Designing a minibinder for a bacterial tautomerase-domain protein

How can a helical binder grip a surface made largely of loops, where charged side chains of both signs lie among exposed backbone and small nonpolar patches? This site on a bacterial 4-oxalocrotonate tautomerase domain-containing protein poses that problem for a 92-residue minibinder. All structures and outcomes here are computed predictions, unverified by experiment.

Target sequence: MPILDIEVVTRPGERLADGLAPALADALGEAFGAAPGRLWVRLRELPAERYAENGAGDERFHPVFVTVGEGTPPEGEALASRVARIAECVARITGRPADTVHVVLEPALRGRIAFGGKLST

Starting binder: QTIEEGYVEVNNKRAELINIAAKKSKKLLEEIIDKRYELSENLRASFKEIDKLYEEGKLSKKEYEKAIKKAQEDMFKDARKYLKEFEKKLSQ

Predicted starting complex, target first:
């Protein structure tokens, strides 16, 4: 069961709509082929004052960082395709340019994540 | 109005309308989300074009900064127009 942590860099005074979290969950659920309730999204704001790039950065851009946890992730070309679809979905729903959406993949979580106190196997 | 104030004004108004649309209709929610994405991608494309001209030496620094600001202001104008019409649609 995939769990995605989505962190959006926001401008000072900007607020994300509450409706983005369910929209992300539904769009990503479709992209993963997940049954209802089988893909979870946590959406967080990171104020631009707490985001930095080494050097000067570029104030025009407010990236989105996506961390993907999955029990048994796909491999090879299927993983590359999965990442591209995640970036496209997140860019569309958050309204951020696709080349500013960055995806970080966790190692496979089978045997290393527990749900309601039950260790996955 | 500064560029930063323009972003905050537009982004917060859109967030308000997204919240209303999310409670009302999946179709309406998808419309405003897709429009936001369209405007965002268009601005990114404009930035890439302007950056390329500057890197090629075809714009002074002053011309570059003016072009970037104009692209942002045009996006705000388009967004404000859309959001005004979308808000009317939500009230119908």
């Amino acid at each position: 069961m995939p769990i995605l942590d989505i962190e959006v860099v926001t401008r000072p005074g900007e607020r994300l709509a509450d409706g983005l979290a369910p929209a992300l969950a539904d769009a990503l659920g479709e992209a993963f082929g997940a049954a209802p309730g089988r893909l979870w999204v946590r959406l967080r704001e990171l104020p631009a004052e707490r985001y930095a790039e080494n050097g000067a950065g570029d104030e025009r851009f407010h990236p989105v960082f996506v961390t993907v946890g999955e029990g048994t992730p796909p491999e090879g070309e299927a993983l590359a395709s999965r990442v591209a679809r995640i970036a496209e979905c997140v860019a569309r729903i958050t309204g951020r340019p696709a080349d500013t959406v960055h995806v970080v993949l966790e190692p496979a979580l089978r045997g290393r994540i527990a749900f309601g106190g039950k260790l996955s196997t | 109005q500064t560029i930063e104030e323009g972003y905050v004004e537009v982004n917060n108004k859109r967030a308000e309308l997204i919240n209303i649309a999310a409670k009302k209709s999946k179709k309406l929610l998808e419309e405003i989300i897709d429009k936001r994405y369209e405007l965002s991608e268009n601005l990114r494309a404009s930035f890439k074009e302007i950056d390329k001209l500057y890197e090629e030496g075809k714009l002074s620094k002053k011309e570059y900064e003016k072009a970037i600001k104009k692209a942002q202001e045009d996006m705000f104008k388009d967004a404000r127009k859309y959001l005004k019409e979308f808000e009317k649609k939500l009230s119908q």

The binder's first helix follows the target from Arg11 to Leu20. Its second runs along target Ala91 to Asp99 and reaches Arg60 and Phe61, while its third touches Arg60. Mutations always belong to the binder, and each design is built from and compared with the best design so far.

If we swap in Gln72→His, does the binder hold the target any differently?

Result: Yes, its predicted hold weakens. Both side chains only graze target Arg60 from the third helix, so the contacts do not explain the loss. Gln72 stays.

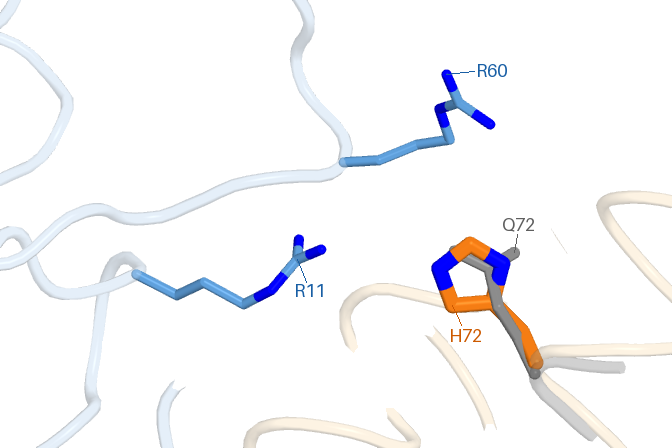
Gln72→His, with the old side chain gray, the new one orange, and target Arg11 and Arg60 blue. Dashes in these pictures mark polar contacts in a single prediction; a bond that most other predictions lack is treated as absent in the text.

Does Asp34→Glu/Tyr37→Gln/Tyr64→Gln leave binding unchanged?

Result: Yes, predicted binding is about the same. Binder position 34 loses its salt bridge to target Arg92, position 37 gives up packing against Ala91 and Arg92, and position 64 no longer brushes Arg60. New first-helix contacts with target Arg11, Glu14 and Asp18 may compensate. None of the mutations is kept.

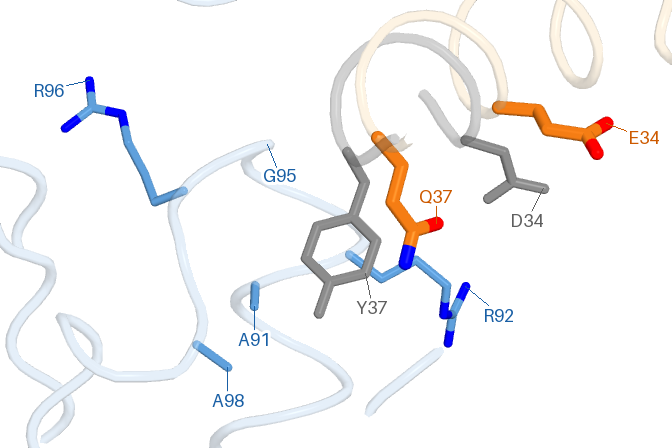
Asp34→Glu/Tyr37→Gln near target Ala91, Arg92 and Gly95.

How would binding shift with Arg36→Lys?

Result: It is not expected to shift much. In the second helix, arginine pairs with target Glu14 but lies near the positive Arg96. Lysine loses both interactions, still rests on target Gly95 and hydrogen bonds to the Thr94 backbone, perhaps an even trade. It is not adopted.

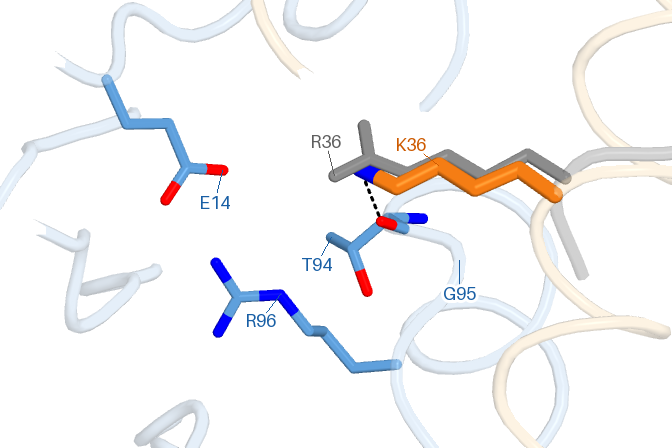
Arg36→Lys near target Glu14, Thr94, Gly95 and Arg96.

Is Arg44→Asn a stronger binder, a weaker binder, or no different?

Result: A stronger binder by prediction, and the mutation is kept. From the second helix, arginine lies against target Phe61, Pro97 and Asp99, forming a salt bridge with the last. Asparagine retains only Pro97 here, so the contacts do not account for the gain. A shorter side chain may cost less to hold in place.

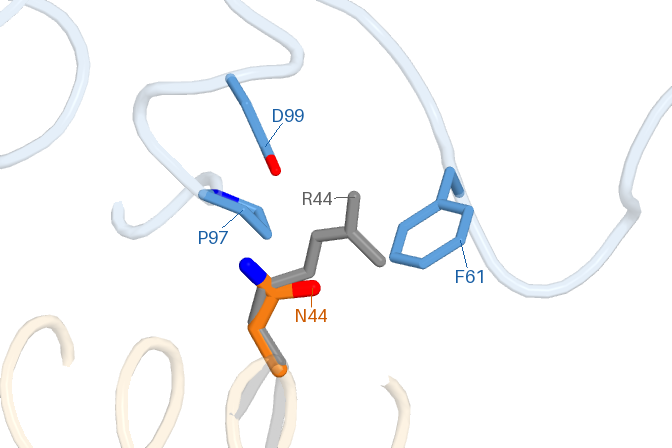
Arg44→Asn beside target Phe61, Pro97 and Asp99.

Is Asn12→Phe predicted to improve on the best design so far?

Result: No, it is a large step backward. Binder Asn12, in the first helix, hydrogen bonds to the backbone of target Gly13 and Arg15. A phenyl ring cannot make those bonds and may crowd the loop, though the variant cannot be reliably placed on the target. Asn12 stays.

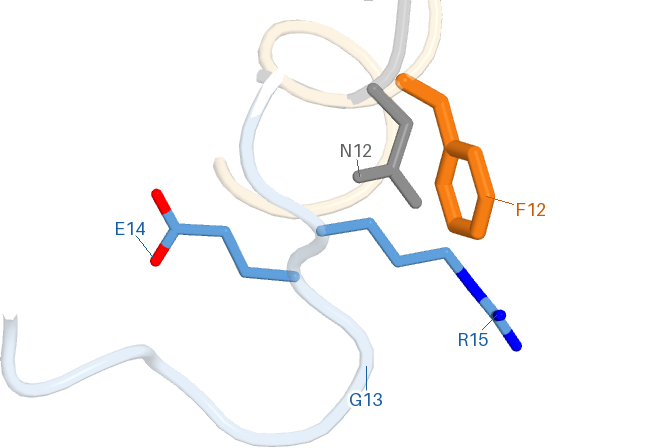
Asn12→Phe laid onto the earlier design's pose, near target Gly13, Glu14 and Arg15.

With Asp51→Glu swapped in, does the binder's grip change?

Result: Yes, the modelled grip is far weaker. The second-helix aspartate forms a salt bridge with target Arg60, whereas glutamate finds no lasting partner. Binder Phe47 also comes off target Arg60 and Phe61. Since the charge is unchanged, the extra carbon probably upsets the geometry. Asp51 stays.

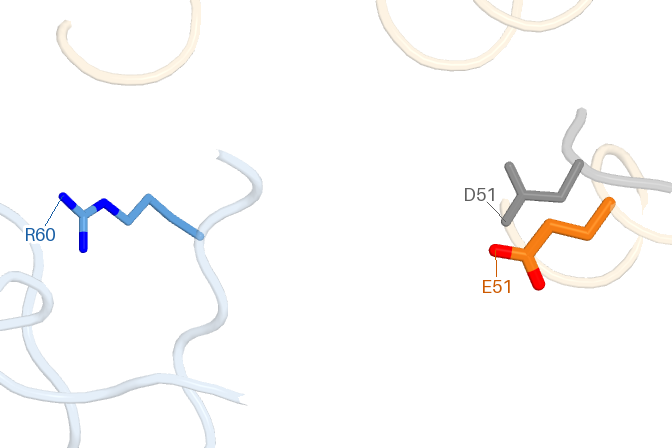
Asp51→Glu beside target Arg60.

Does Asn19→Asp leave binding as it is?

Result: No, predicted binding goes up. Aspartate preserves this first-helix position's packing against target Ala17 and its hydrogen bonds to the Asp18 and Gly19 backbone. It adds a salt bridge to target Arg15, which seems to outweigh repulsion from Asp18. The mutation is carried forward.

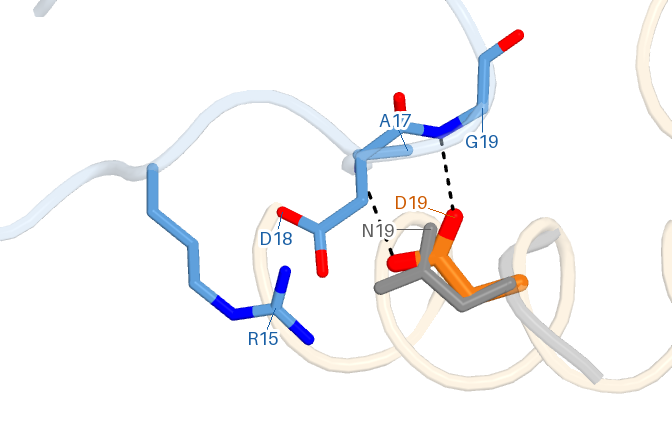
Asn19→Asp among target Arg15, Ala17, Asp18 and Gly19.

How would binding respond to Arg36→Asn?

Result: It is expected to strengthen. By now, binder Arg36 has no steady salt bridge to target Glu14, yet still rests on Gly95 near the positive Arg96. Asparagine only skims target Thr94 and Gly95. Shedding bulk and charge may ease the fit, and the mutation is kept.

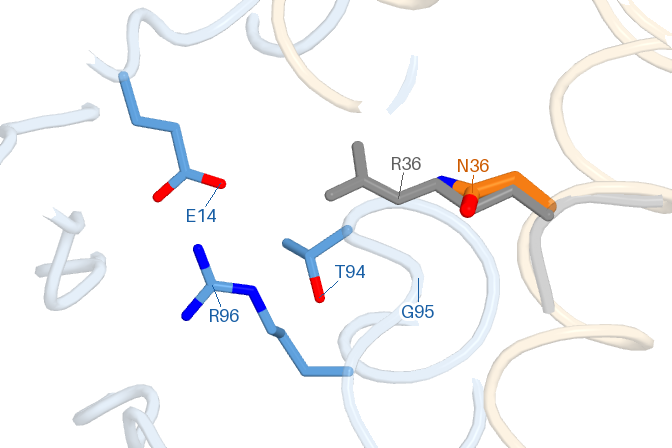
Arg36→Asn near target Glu14, Thr94, Gly95 and Arg96.

Where does Arg14→Met/Tyr37→Phe/Ser91→Ala belong: stronger, weaker, or unchanged?

Result: Stronger, as computed, and all three mutations are kept. Binder Phe37 extends the ring's packing from target Ala91 and Arg92 to Gly95 and Arg96. Binder Asn11 moves its hydrogen bond from target Glu14 to the Arg15 backbone. Binder positions 14 and 91 make no lasting target contact before or after, but no mutation can be credited alone.

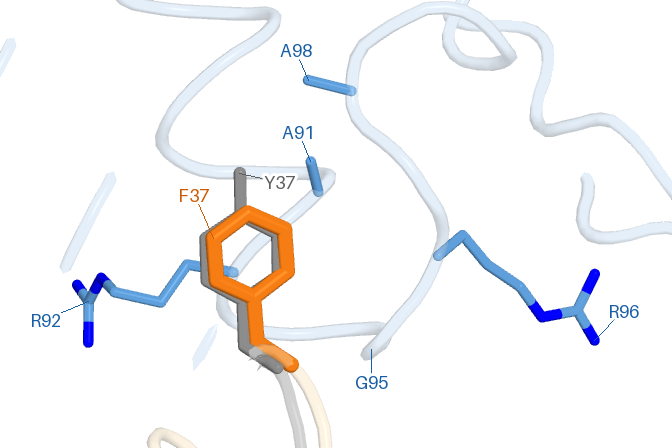
Tyr37→Phe beside target Ala91, Arg92, Gly95 and Arg96.

Should we expect Ala15→Trp to beat the best design so far?

Result: No, predicted binding falls sharply. The first-helix alanine fits against target Arg15 and Ala17, while tryptophan only brushes Ala17 and Leu20. The binder shifts, and its Asp19 loses the salt bridge to target Arg15. There appears to be no room for a large ring, so Ala15 stays.

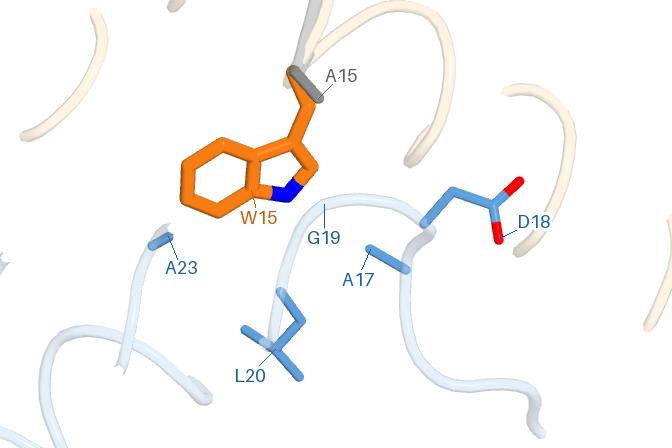
Ala15→Trp near target Ala17 and Leu20, with the old binder laid onto the new pose.

If we introduce Phe47→Leu, does the binder hold on differently?

Result: Not really; the modelled hold is similar. Phenylalanine lies against target Arg60 and Phe61 from the second helix, while leucine scarcely reaches Arg60. That ring packing may contribute little. Phe47 stays.

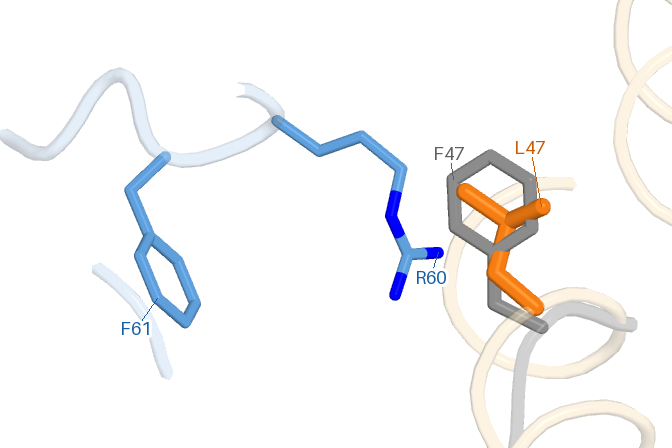
Phe47→Leu beside target Arg60 and Phe61.

Is binding the same after Asp19→Lys?

Result: No, predicted binding goes down. Lysine gains a salt bridge to target Asp18 but loses the one to Arg15, along with the backbone hydrogen bonds. Asparagine and aspartate can both accept such bonds and lysine cannot, which may explain the loss. Asp19 stays.

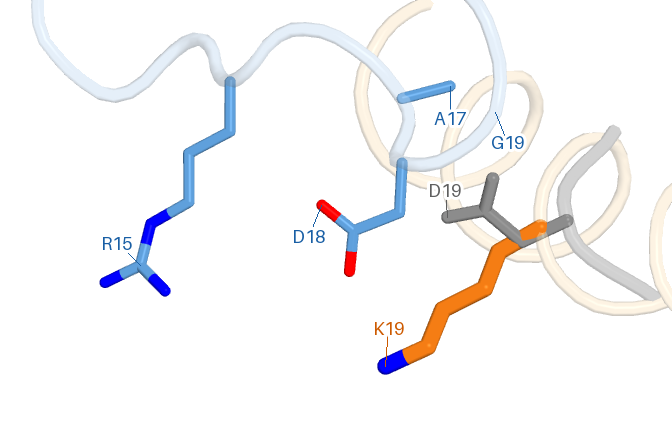
Asp19→Lys among target Arg15, Ala17, Asp18 and Gly19.

How would binding shift if the binder took on Glu4→Met?

Result: Little shift is predicted. Early in the first helix, a salt bridge to target Arg11 gives way to packing against the same residue, suggesting that either contact serves. Glu4 stays.

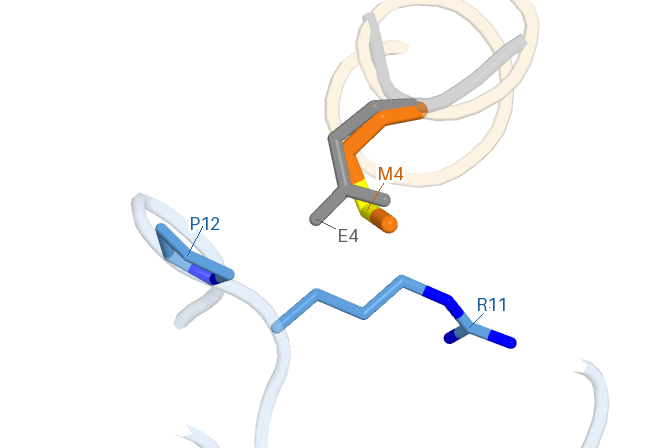
Glu4→Met beside target Arg11 and Pro12.

Does Asn36→Tyr count as stronger, weaker, or no change?

Result: Weaker, by prediction. Tyrosine presses against target Gly95, which asparagine only skims. Meanwhile, binder Val8 loses contact with target Glu14, and binder Asn11 and Ala15 with target Arg15. Bulk here may disturb how the first helix sits. Asn36 stays.

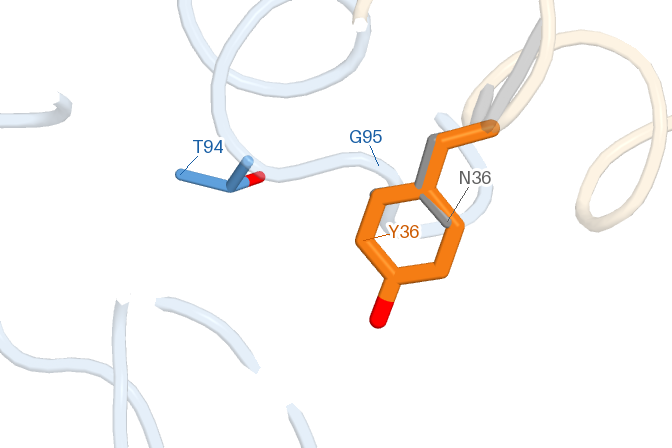
Asn36→Tyr beside target Thr94 and Gly95.

Is Ile33→Val a predicted improvement on the best design so far?

Result: No, the two are roughly equal. Both branched side chains lie against target Arg92 and Ile93 from the second helix, so isoleucine's extra carbon seems dispensable. Ile33 stays.

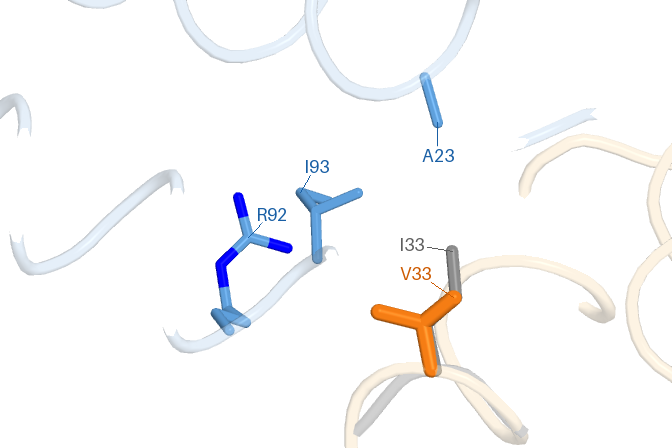
Ile33→Val near target Ala23, Arg92 and Ile93.

Does swapping in Asn36→Met/Phe37→Tyr/Asn44→Arg alter the binder's hold?

Result: Yes, the computed hold is much weaker. Methionine settles on target Gly95, tyrosine loses the ring's contact with Arg96, and arginine restores the salt bridge to Asp99. Binder Val8 again parts from target Glu14. Long side chains at binder positions 36 and 44 are plausible causes, given the earlier designs, but their effects are not separated here. All three mutations are dropped.

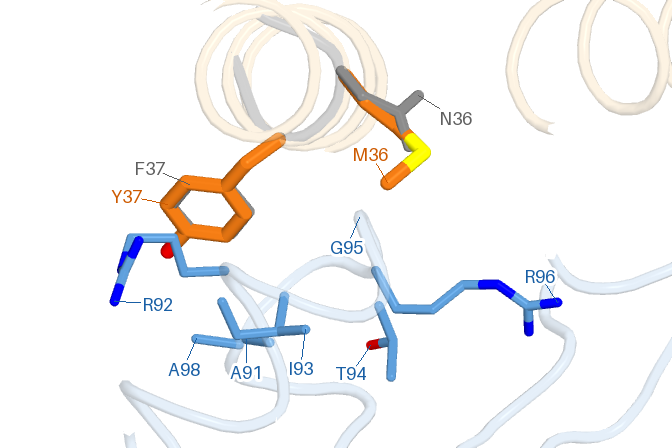
Asn36→Met/Phe37→Tyr near target Ala91, Arg92, Gly95 and Arg96.

Does Phe37→Tyr alone leave binding unchanged?

Result: Yes, predicted binding is essentially unchanged. Both rings cover target Ala91, Arg92, Gly95 and Arg96. The hydroxyl alone therefore seems to explain neither the preceding loss nor the earlier three-mutation gain. Phe37 stays.

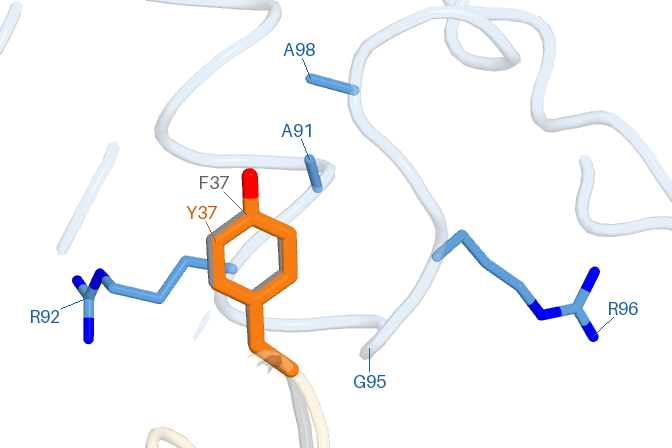
Phe37→Tyr beside target Ala91, Arg92, Gly95 and Arg96.

The best design overall carries Arg14→Met/Asn19→Asp/Arg36→Asn/Tyr37→Phe/Arg44→Asn/Ser91→Ala. It is predicted to bind far better than the start, with a confidently modelled interface.

Final binder: QTIEEGYVEVNNKMAELIDIAAKKSKKLLEEIIDKNFELSENLNASFKEIDKLYEEGKLSKKEYEKAIKKAQEDMFKDARKYLKEFEKKLAQ

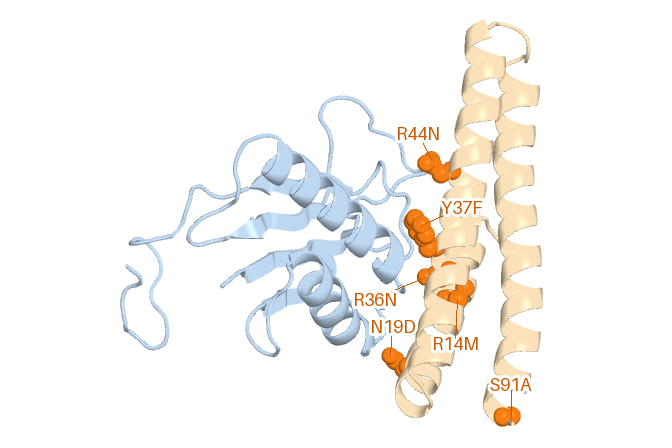
The final complex, with the target pale blue, the binder pale orange, and side chains that differ from the start as orange spheres.

Along the binder's first helix, the predictions favor compact side chains matched to the target's loop: Asn12 to hydrogen bond with the Gly13 and Arg15 backbone, a small Ala15 against Ala17, and Asp19 to engage both the backbone and the charge of Arg15. Along the second helix, they favor short, neutral asparagines at 36 and 44, and Asp51 paired with target Arg60. Either phenylalanine or tyrosine serves at binder position 37, and methionine at 4, valine at 33 and leucine at 47 are each tolerated.

The predictions argue against large rings at binder positions 12, 15 and 36, lysine at 19, arginine at 36 and 44, glutamate at 51 and, for unclear reasons, histidine at 72. On this surface, a side chain's length appears to matter as much as its charge.